# Editing an antibody Fv against a multi-ubiquitin domain-containing protein

The target sequence comes from a multi-ubiquitin domain-containing protein of *Nitrososphaera viennensis*: MVDLTRVTKEKMVFVNGKETPIIEESLTAEEVLERAGFAPTEYALYFSNDSKEKPVKDDKKILKIENGMKLEAVLKKPRDQ

The starting Fv, numbered sequentially along each chain: VH: QVQLVQSGAEVKKPGSSVKVSCKASGGIFSSGLISWVRQAPGQGLEWMGWIFATFNFANYAQKFQGRVIITADESSNTAYMELNSLKSEDTAVYYCAKPLLYRKDGRILSAYGAFDIWGQGTMVTVSS VL: DIVLTQTPLSLPVSLGDQASISCRSSQSLLYGKGNTYLHWYLQKPGQSPKLLIYKASNRVSGVPDRFSGSGSGTDFTLKISRVEAEDLGVYFCSQGNYGGPITFGAGTKLELK

Modelled complex:
């Protein structure tokens, strides 16, 4: 049984400007995409900044969720498969 | 553990409104969203919308858009669902529910569409 | 909206039988690697729904291991290996996450022959 007292604050994150409320303290990039309604198989997640040079390239990398985070979901290019 | 306690049964006339309350006890109200689901007698389940209480951020099923207002009062650990312009087809049991929290990789995650905590239900009867 | 089609709508059984209930989605429910937001509930008369299986195959704590969920993409199955009296009622599948509307199947009534 999960202890609900440890999930204390809702946070608002913005993915492509879309309000994305999150209650978890940390999520992977894949999980953030799911919360915002983007298929992780089709989209990659990036921090929104002036340069857009700090991508969340590893979908398994865990992000600490901070209120007000601004992120972008960008359509993946087809891979050589 | 967290319990959801709803307001009592109501009998309403067509064209009126109903406001059902859902109070969380035994836990932190803002640790997850509250969804509202209804069930007409002898019928299946129908999702109406959800709310993230801290931001009063609500989303509604398209069928109910414009007729339903979902709100929350964090100070009282209470969510509300108001349904306007009632019709006889709105006769149903109305439930509030919270999503399952589960552990994965040392983290607590929410399965927002999987409701493991339900209120007892509120019967709303709409008749002339 | 994603439509979930359950079959059969009524499933007569004898106690001890195996039971199998199908849920088919109008579109794929696959998100990322193996994340499928398809869930199963049991509702007994006069009671709130009870969550049994979340994310296609994960049993909620306290649910007997005679219940199992399987499937991916569009086709999902709930199996009960040996039906007991307390298993009778209406079973619903549901789908949804934060990014879209939540929908339910119409239900399958598990009842005695």
């Amino acid at each position: 049984m999960v202890d609900l007292t440890r999930v204390t604050k809702e946070k608002m994150v913005f993915v492509n400007g879309k309000e994305t409320p999150i209650i978890e303290e940390s999520l992977t990039a894949e999980e953030v995409l799911e919360r915002a309604g983007f298929a992780p198989t089709e989209y990659a997640l990036y921090f929104s900044n002036d340069s857009k040079e700090k991508p969340v390239k590893d979908d398994k990398k865990i992000l600490k969720i901070e209120n007000g985070m601004k992120l972008e979901a960008v359509l993946k290019k087809p891979r050589d498969q | 553990q967290v319990q959801l306690v709803q307001s009592g049964a109501e009998v309403k006339k067509p064209g009126s409104s109903v406001k059902v309350s859902c109070k969380a006890s035994g836990g932190i109200f803002s640790s997850g969203l509250i969804s509202w689901v209804r069930q007409a007698p002898g019928q299946g389940l129908e999702w109406m919308g959800w709310i993230f209480a801290t931001f009063n951020f609500a989303n509604y099923a398209q069928k109910f858009q414009g007729r339903v207002i979902i709100t929350a009062d964090e100070s009282s650990n209470t969510a509300y669902m108001e349904l306007n312009s009632l019709k006889s087809e709105d006769t149903a049991v109305y439930y509030c529910a919270k999503p399952l929290l589960y552990r994965k990789d040392g983290r607590i995650l929410s399965a927002y569409g999987a409701f493991d905590i339900w209120g007892q239900g509120t019967m709303v009867t709409v008749s002339s | 909206d994603i439509v979930l089609t359950q079959t059969p709508l009524s499933l007569p059984v004898s106690l001890g039988d195996q039971a199998s209930i199908s849920c088919r989605s109008s579109q794929s429910l696959l998100y990322g690697k193996g994340n499928t937001y398809l869930h199963w509930y049991l509702q007994k008369p006069g009671q709130s729904p009870k969550l049994l299986i979340y994310k296609a195959s994960n049993r909620v704590s306290g649910v007997p291991d005679r219940f199992s969920g399987s499937g991916s993409g569009t086709d999902f199955t709930l199996k009960i290996s040996r039906v007991e009296a307390e298993d009778l009622g209406v079973y619903f599948c549901s789908q949804g996450n934060y990014g879209g509307p939540i929908t339910f199947g119409a239900g399958t009534k598990l009842e005695l022959k």

Every structure, gain, loss and tie described here is a computational estimate, not a measurement.

## Trial 1: light p.Lys33Ser/p.Gly99Asn

Light Lys33 (CDR-L1) hydrogen-bonds through its backbone to target Glu30 but lies near target Lys60, while light Gly99 (CDR-L3) grazes target Arg35. What do serine and asparagine bring?

Prediction: The design ranks higher and becomes the incumbent, carrying both edits forward. The serine rests against target Glu30, and both new residues hydrogen-bond to target Glu34. Added bonds and reduced charge repulsion may each contribute.

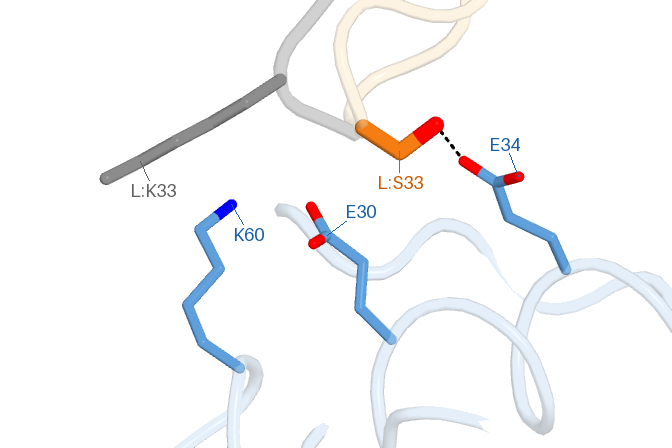
Light p.Lys33Ser, old side chain gray and new orange, with target Glu30, Glu34 and Lys60 in blue. In every panel, a dashed line is a polar contact in that particular model; the text counts only contacts that most of the models share.

## Trial 2: heavy p.Leu109Phe; light p.Ser33Arg

Heavy Leu109 (CDR-H3) brushes target Glu24 and Leu27, and light Ser33 bonds to target Glu34. How do larger residues fare?

Prediction: They rank below the incumbent. Phenylalanine meets both target residues more fully, but arginine loses the serine's bonds and returns positive charge beside target Lys60, a likely penalty.

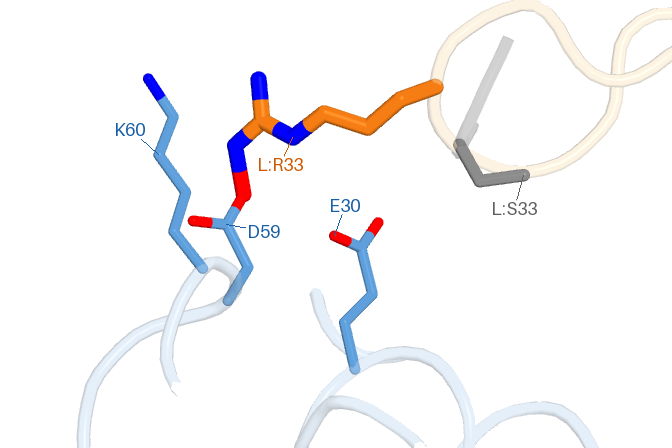
Light p.Ser33Arg near target Glu30, Asp59 and Lys60, with the old binder overlaid on the new pose.

## Trial 3: heavy p.Ser110Arg; light p.Tyr31Phe

Heavy Ser110 (CDR-H3) touches target Ile23, and its backbone bonds to target Glu24. Light Tyr31 (CDR-L1) leans against target Glu34. What follows from arginine and phenylalanine?

Prediction: The calculation strongly disfavors them. Phenylalanine keeps its contact. Arginine abandons the serine's partners for target Ser26 and Glu31, possibly competing with heavy Arg107, which loses its bond to target Ser26.

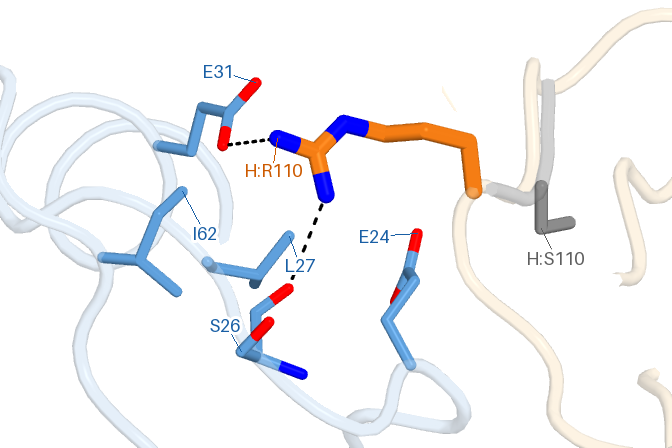
Heavy p.Ser110Arg near target Glu24, Ser26 and Glu31, with the old binder overlaid on the new pose.

## Trial 4: heavy p.Gly32Asn/p.Tyr102Arg

Heavy Gly32 (CDR-H1) skims target Glu10 and Ile23, while heavy Tyr102 (CDR-H3) has no consistent partner. What if they become asparagine and arginine?

Prediction: The variant comes out behind. The asparagine's backbone bonds to target Glu10, but the pose shifts. Heavy Leu101 leaves target Leu4, and heavy Arg107 switches its salt bridge from target Glu31 to Glu25, apparently a poor exchange.

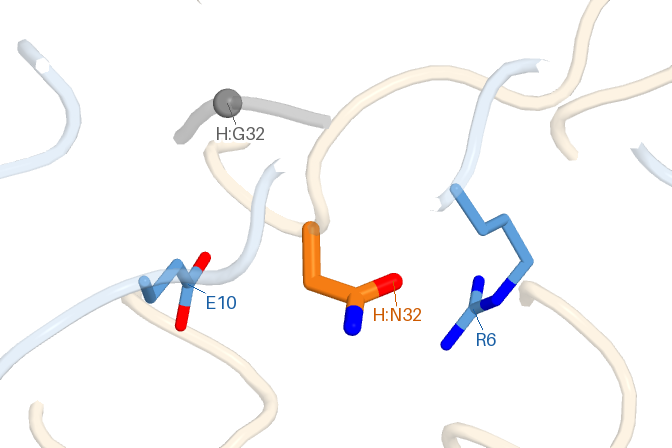
Heavy p.Gly32Asn near target Arg6 and Glu10, with the old binder overlaid on the new pose.

## Trial 5: heavy p.Phe55Leu/p.Ser110Pro/p.Tyr112Ser

Heavy Phe55 (CDR-H2) covers target Glu10, Lys11 and Met12. In CDR-H3, heavy Ser110 bonds to target Glu24 and heavy Tyr112 to target Arg35. How do leucine, proline and serine compare?

Prediction: They rank far lower. Leucine preserves the ring's contacts, but both CDR-H3 bonds vanish. Proline, which lacks a backbone NH and constrains the loop, is a plausible cause.

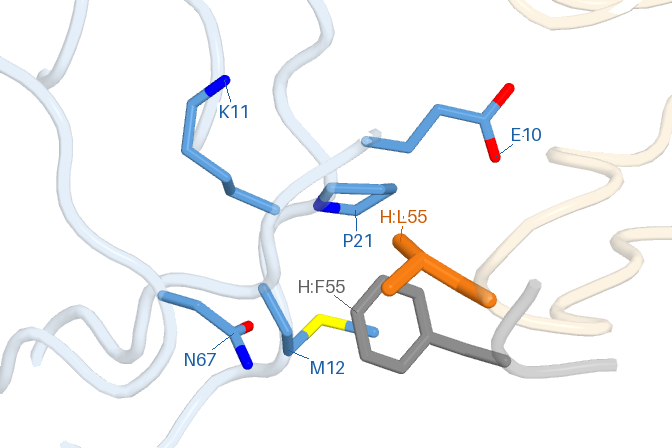
Heavy p.Phe55Leu with target Glu10, Lys11, Met12 and Pro21.

## Trial 6: heavy p.Tyr112Asp; light p.Gly32Tyr/p.Tyr37His

Heavy Tyr112 bonds to target Arg35. In CDR-L1, light Gly32 grazes target Thr41 and light Tyr37 bonds to target Glu34. What does removing two tyrosines and adding another do?

Prediction: The ranking is about level, so the incumbent stays. Aspartate and histidine find no lasting partners, while the new tyrosine lies against target Thr41. Gains here and at heavy Ser31 may offset the losses.

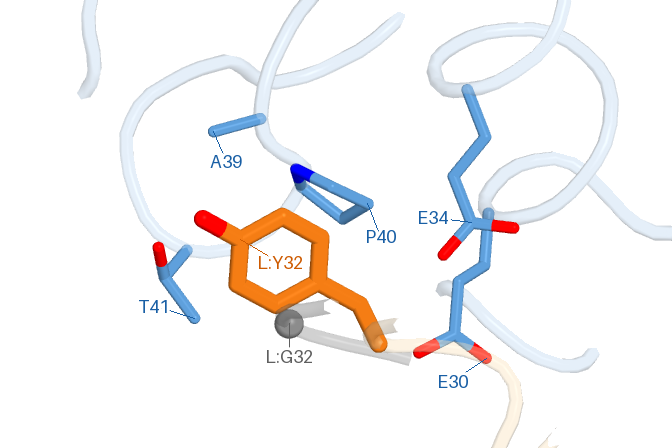
Light p.Gly32Tyr with target Glu34, Pro40 and Thr41.

## Trial 7: heavy p.Ile28Thr/p.Ser30Asn/p.Tyr112Phe

Heavy Ile28 and Ser30 (CDR-H1) brush target Thr5 and Glu10 respectively. What if both change while heavy Tyr112, bonded to target Arg35, loses its hydroxyl?

Prediction: The result is roughly a tie. The CDR-H1 contacts remain faint and phenylalanine only skims target Arg35, suggesting that the tyrosine's bond is dispensable.

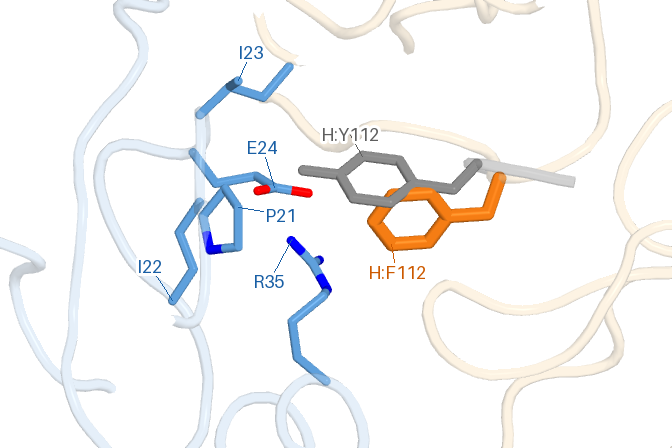
Heavy p.Tyr112Phe with target Ile23 and Arg35.

## Trial 8: heavy p.Ala53Arg/p.Leu109Thr

The backbone of heavy Ala53 (CDR-H2) bonds to target Glu10, and heavy Leu109 grazes target Glu24. Do arginine and threonine suit these acidic neighbors?

Prediction: The pair is disfavored. Threonine bonds to target Glu24, but heavy Ser110 loses its own bond there. The bond from heavy position 53 and the heavy Arg107 salt bridge also disappear, probably outweighing the gain.

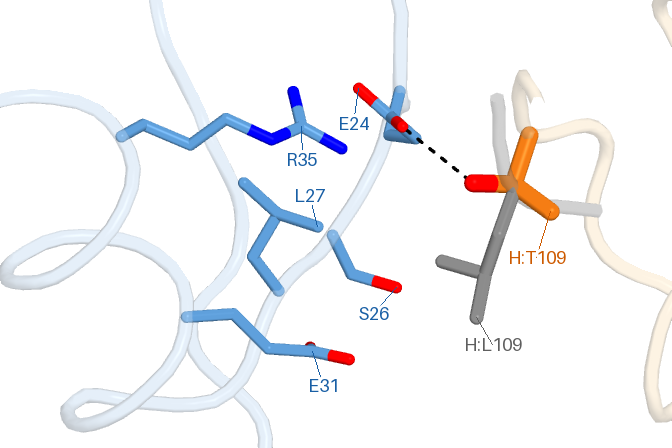
Heavy p.Leu109Thr with target Glu24, Ser26 and Glu31.

## Trial 9: heavy p.Gly106Phe/p.Leu109Phe; light p.Tyr98Asn

Heavy Gly106 (CDR-H3) lacks a regular partner, heavy Leu109 skims target Glu24 and Leu27, and light Tyr98 (CDR-L3) bonds to the backbone of target Arg35. How do two phenylalanines and an asparagine fare?

Prediction: They come out behind. Heavy Phe106 finds no stable contact, heavy Phe109 settles against both neighbors, and asparagine bonds to the backbone of target Pro21 instead. These contacts do not clearly explain the drop.

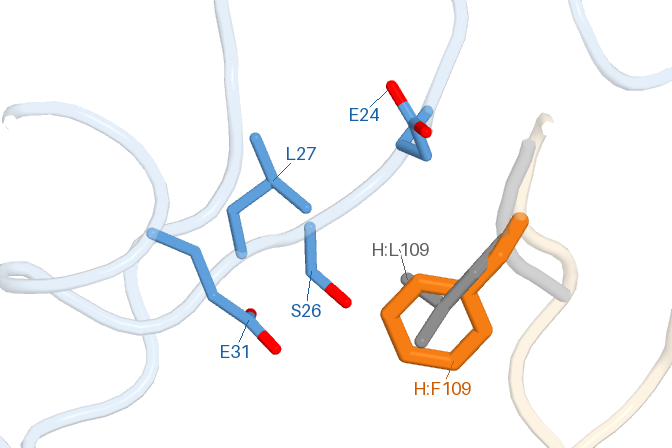
Heavy p.Leu109Phe with target Glu24 and Leu27.

## Trial 10: heavy p.Phe52Leu; light p.Gly32Asp

Heavy Phe52 (CDR-H2) spans target Glu10, Pro21 and Ile23, while light Gly32 brushes target Pro40 and Thr41. What changes with leucine and aspartate?

Prediction: The ranking hardly moves. Leucine stays hydrophobic but gives up target Ile23. Aspartate hydrogen-bonds to target Thr41, perhaps compensating.

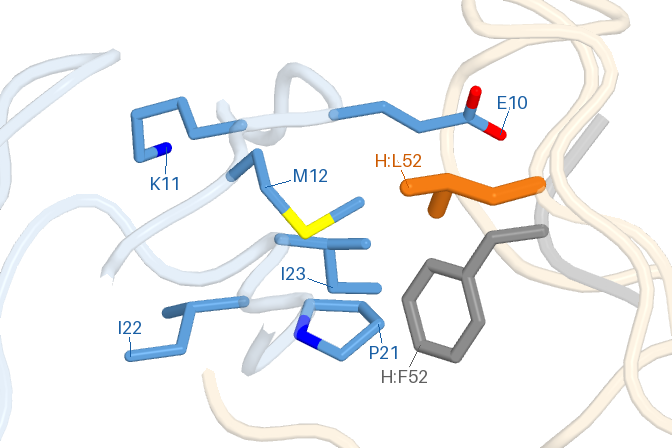
Heavy p.Phe52Leu with target Glu10, Pro21 and Ile23.

## Trial 11: heavy p.Ser30Thr/p.Phe57Ile; light p.Asn99Asp

Heavy Ser30 grazes target Glu10, heavy Phe57 (CDR-H2) covers target Met12, Glu19 and Pro21, and light Asn99 bonds to the backbone of target Glu34. How do threonine, isoleucine and aspartate compare?

Prediction: They rank lower. Threonine stays peripheral, isoleucine makes only glancing contact, and aspartate trades the hydrogen bond for a salt bridge to target Lys18. Losing the broad aromatic surface may be the main cost.

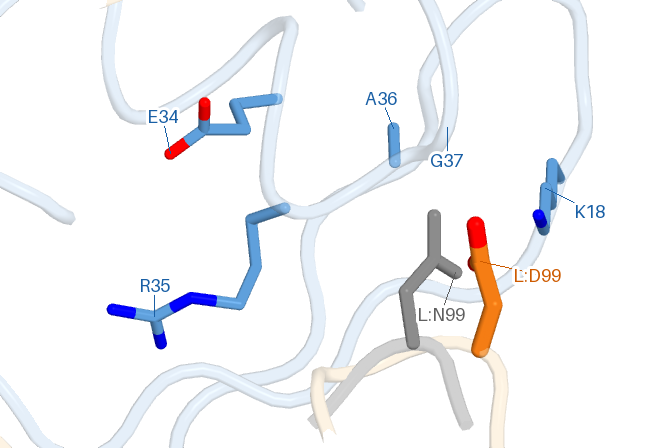
Light p.Asn99Asp with target Lys18, Glu34 and Arg35.

## Trial 12: heavy p.Gly32Ala/p.Leu33Met; light p.Tyr31Lys

Heavy Gly32 and Leu33 (CDR-H1) skim target Glu10, and light Tyr31 rests against target Glu34. What do alanine, methionine and lysine offer?

Prediction: The calculation has no clear preference. The new residues make little or no contact, and lysine forms no salt bridge. Target Glu34 bonds to the backbone of light Gly32 in place of light Tyr37, possibly an even exchange.

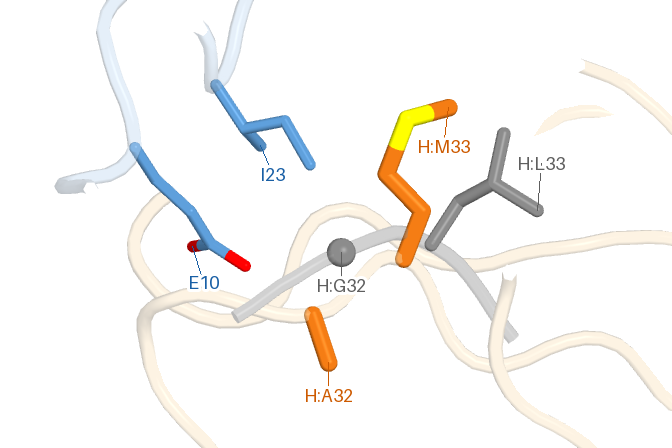
Heavy p.Gly32Ala/p.Leu33Met with target Glu10 and Ile23.

## Trial 13: heavy p.Ile28Thr/p.Ile108Tyr

Heavy Ile28 brushes target Thr5, and heavy Ile108 (CDR-H3) meets target Val7 in the same helix. What if they become threonine and tyrosine?

Prediction: The designs rank about equally. Threonine remains marginal, while tyrosine keeps target Val7 and adds Val2. This patch seems to accept a ring without rewarding it.

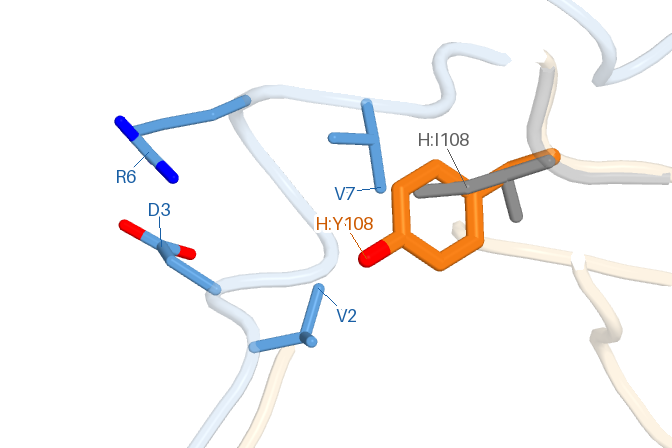
Heavy p.Ile108Tyr with target Val2 and Val7.

## Trial 14: heavy p.Phe52Met/p.Arg107Thr

Heavy Phe52 covers target Glu10, Pro21 and Ile23. Heavy Arg107 (CDR-H3) pairs with target Glu31 and contacts target Ser26 and Ile62. Can methionine and threonine stand in?

Prediction: The calculation disfavors them. Methionine keeps the same partners as leucine did in trial 10, whereas threonine merely grazes target Ser26. The missing arginine is therefore the likelier cause.

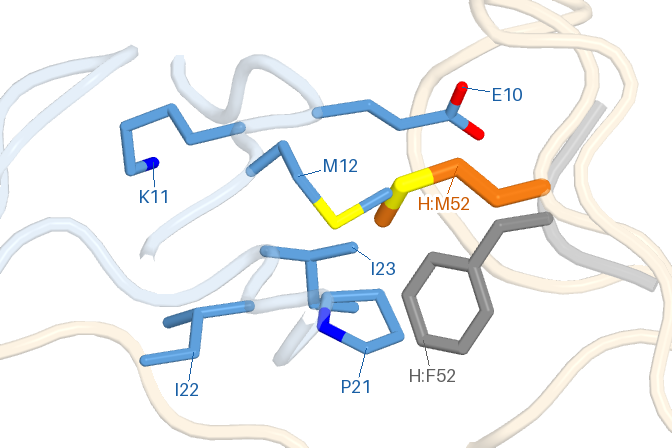
Heavy p.Phe52Met with target Glu10, Pro21 and Ile23.

## Trial 15: heavy p.Phe52Asp; light p.Tyr98Gln

Heavy Phe52 lies over target Glu10, Pro21 and Ile23, and light Tyr98 against target Arg35. What happens when smaller polar groups replace both rings?

Prediction: The design falls far behind, and its placement is too uncertain to assign contacts. Plausibly, aspartate is repelled by target Glu10 and poorly suited to the hydrophobic patch beside it.

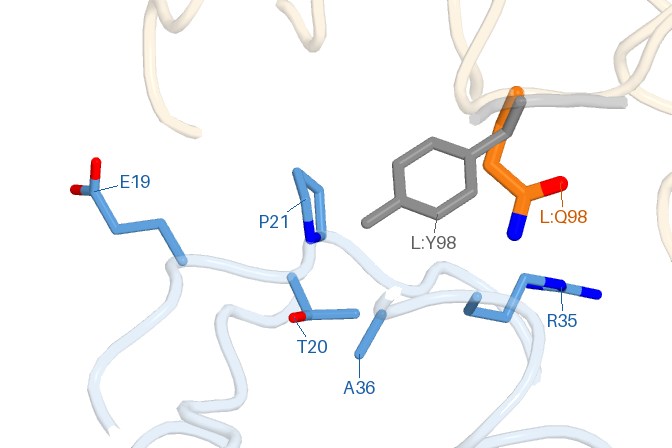
Light p.Tyr98Gln near target Pro21 and Arg35, with the variant overlaid on the earlier pose.

## Trial 16: heavy p.Phe57Tyr/p.Arg103Thr; light p.Tyr98Leu

Heavy Phe57 covers target Met12, Glu19 and Pro21, heavy Arg103 (CDR-H3) has no lasting contact, and light Tyr98 bonds to target Arg35. How do tyrosine, threonine and leucine fare?

Prediction: They come out about even. Tyrosine retains the ring's partners, threonine brushes target Leu4, and leucine touches target Arg35 without bonding. Preserved packing may be enough.

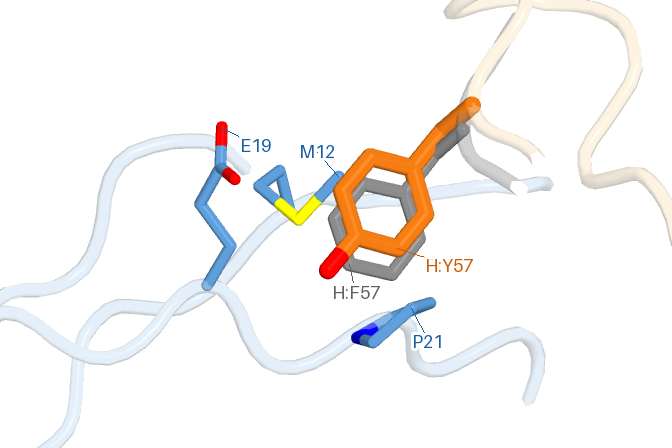
Heavy p.Phe57Tyr with target Met12, Glu19 and Pro21.

## Trial 17: heavy p.Leu101Phe/p.Ser110Phe; light p.Gly32Leu

Heavy Leu101 (CDR-H3) meets target Leu4, heavy Ser110 holds target Ile23 and Glu24, and light Gly32 skims target Glu34 and Thr41. What does added hydrophobic bulk do?

Prediction: The variant ranks lower, although all three positions gain contacts and the backbone bond to target Glu24 survives. Heavy Arg107 and light Tyr37 lose hydrogen bonds, but they also do in the neutral trial 12, so the cause is unclear.

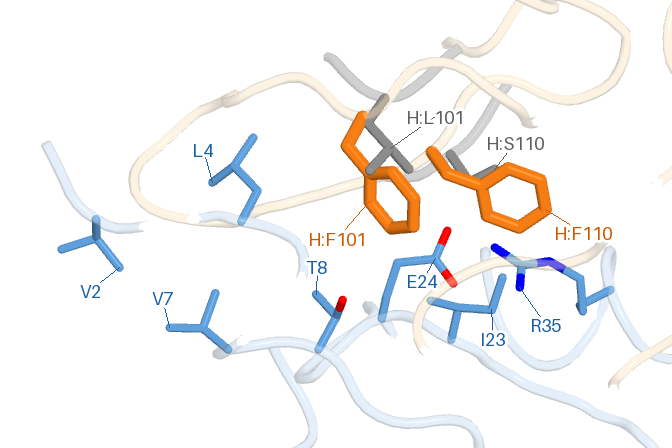
Heavy p.Leu101Phe/p.Ser110Phe with target Leu4, Thr8, Ile23 and Glu24.

## Trial 18: heavy p.Leu33Pro/p.Ser110Leu/p.Tyr112Gln

Heavy Leu33 grazes target Glu10, heavy Ser110 holds target Ile23 and Glu24, and heavy Tyr112 bonds to target Arg35. How do proline, leucine and glutamine compare?

Prediction: They come out ahead, giving a new incumbent. Proline and glutamine touch the target only lightly, while leucine keeps the serine's contacts, including the backbone bond. Leucine may better match target Ile23, and proline may stiffen CDR-H1, but the contacts alone do not explain the gain.

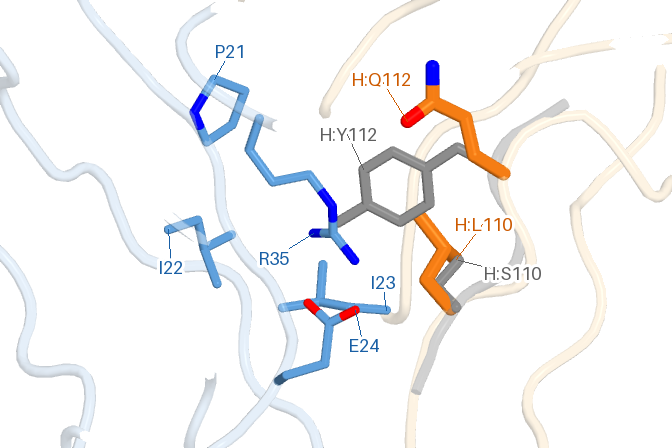
Heavy p.Ser110Leu/p.Tyr112Gln with target Ile23, Glu24 and Arg35.

## What does this target want from a binder?

The best design combines light p.Lys33Ser/p.Gly99Asn with heavy p.Leu33Pro/p.Ser110Leu/p.Tyr112Gln. It ranks above the start, with moderate confidence in its predicted interface.

Its sequence: VH: QVQLVQSGAEVKKPGSSVKVSCKASGGIFSSGPISWVRQAPGQGLEWMGWIFATFNFANYAQKFQGRVIITADESSNTAYMELNSLKSEDTAVYYCAKPLLYRKDGRILLAQGAFDIWGQGTMVTVSS VL: DIVLTQTPLSLPVSLGDQASISCRSSQSLLYGSGNTYLHWYLQKPGQSPKLLIYKASNRVSGVPDRFSGSGSGTDFTLKISRVEAEDLGVYFCSQGNYNGPITFGAGTKLELK

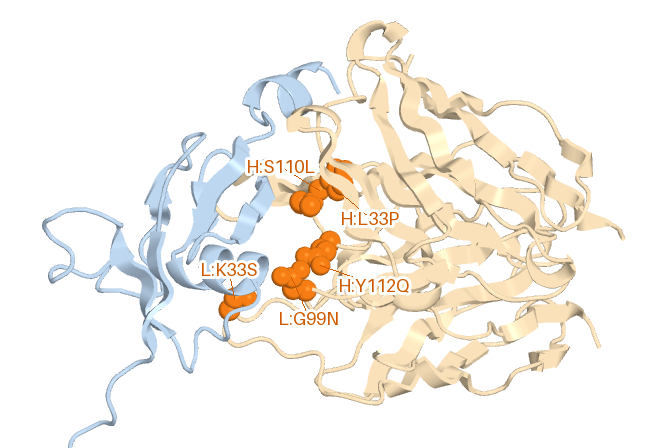
The final complex, with the target pale blue, the binder pale orange and changed side chains as orange spheres.

The predictions favor hydrophobic cover from heavy positions 52, 55 and 57 over target Glu10, Met12, Pro21 and Ile23, preferably with a ring at 57. Heavy Leu101 and Ile108 add nonpolar contact with target Leu4 and Val7. They also favor heavy Arg107 paired with target Glu31, and a residue such as leucine at heavy 110 that meets target Ile23 while its backbone bonds to target Glu24. At light 33 and 99, small neutral hydrogen-bonding residues suit the helix around target Glu34. Heavy 112 needs no tyrosine.

Disfavored designs suggest avoiding positive charge at light 33, aspartate at heavy 52, phenylalanine or threonine at heavy 109, and arginine, proline or phenylalanine at heavy 110. Because every trial combines edits, each single-position preference remains an inference.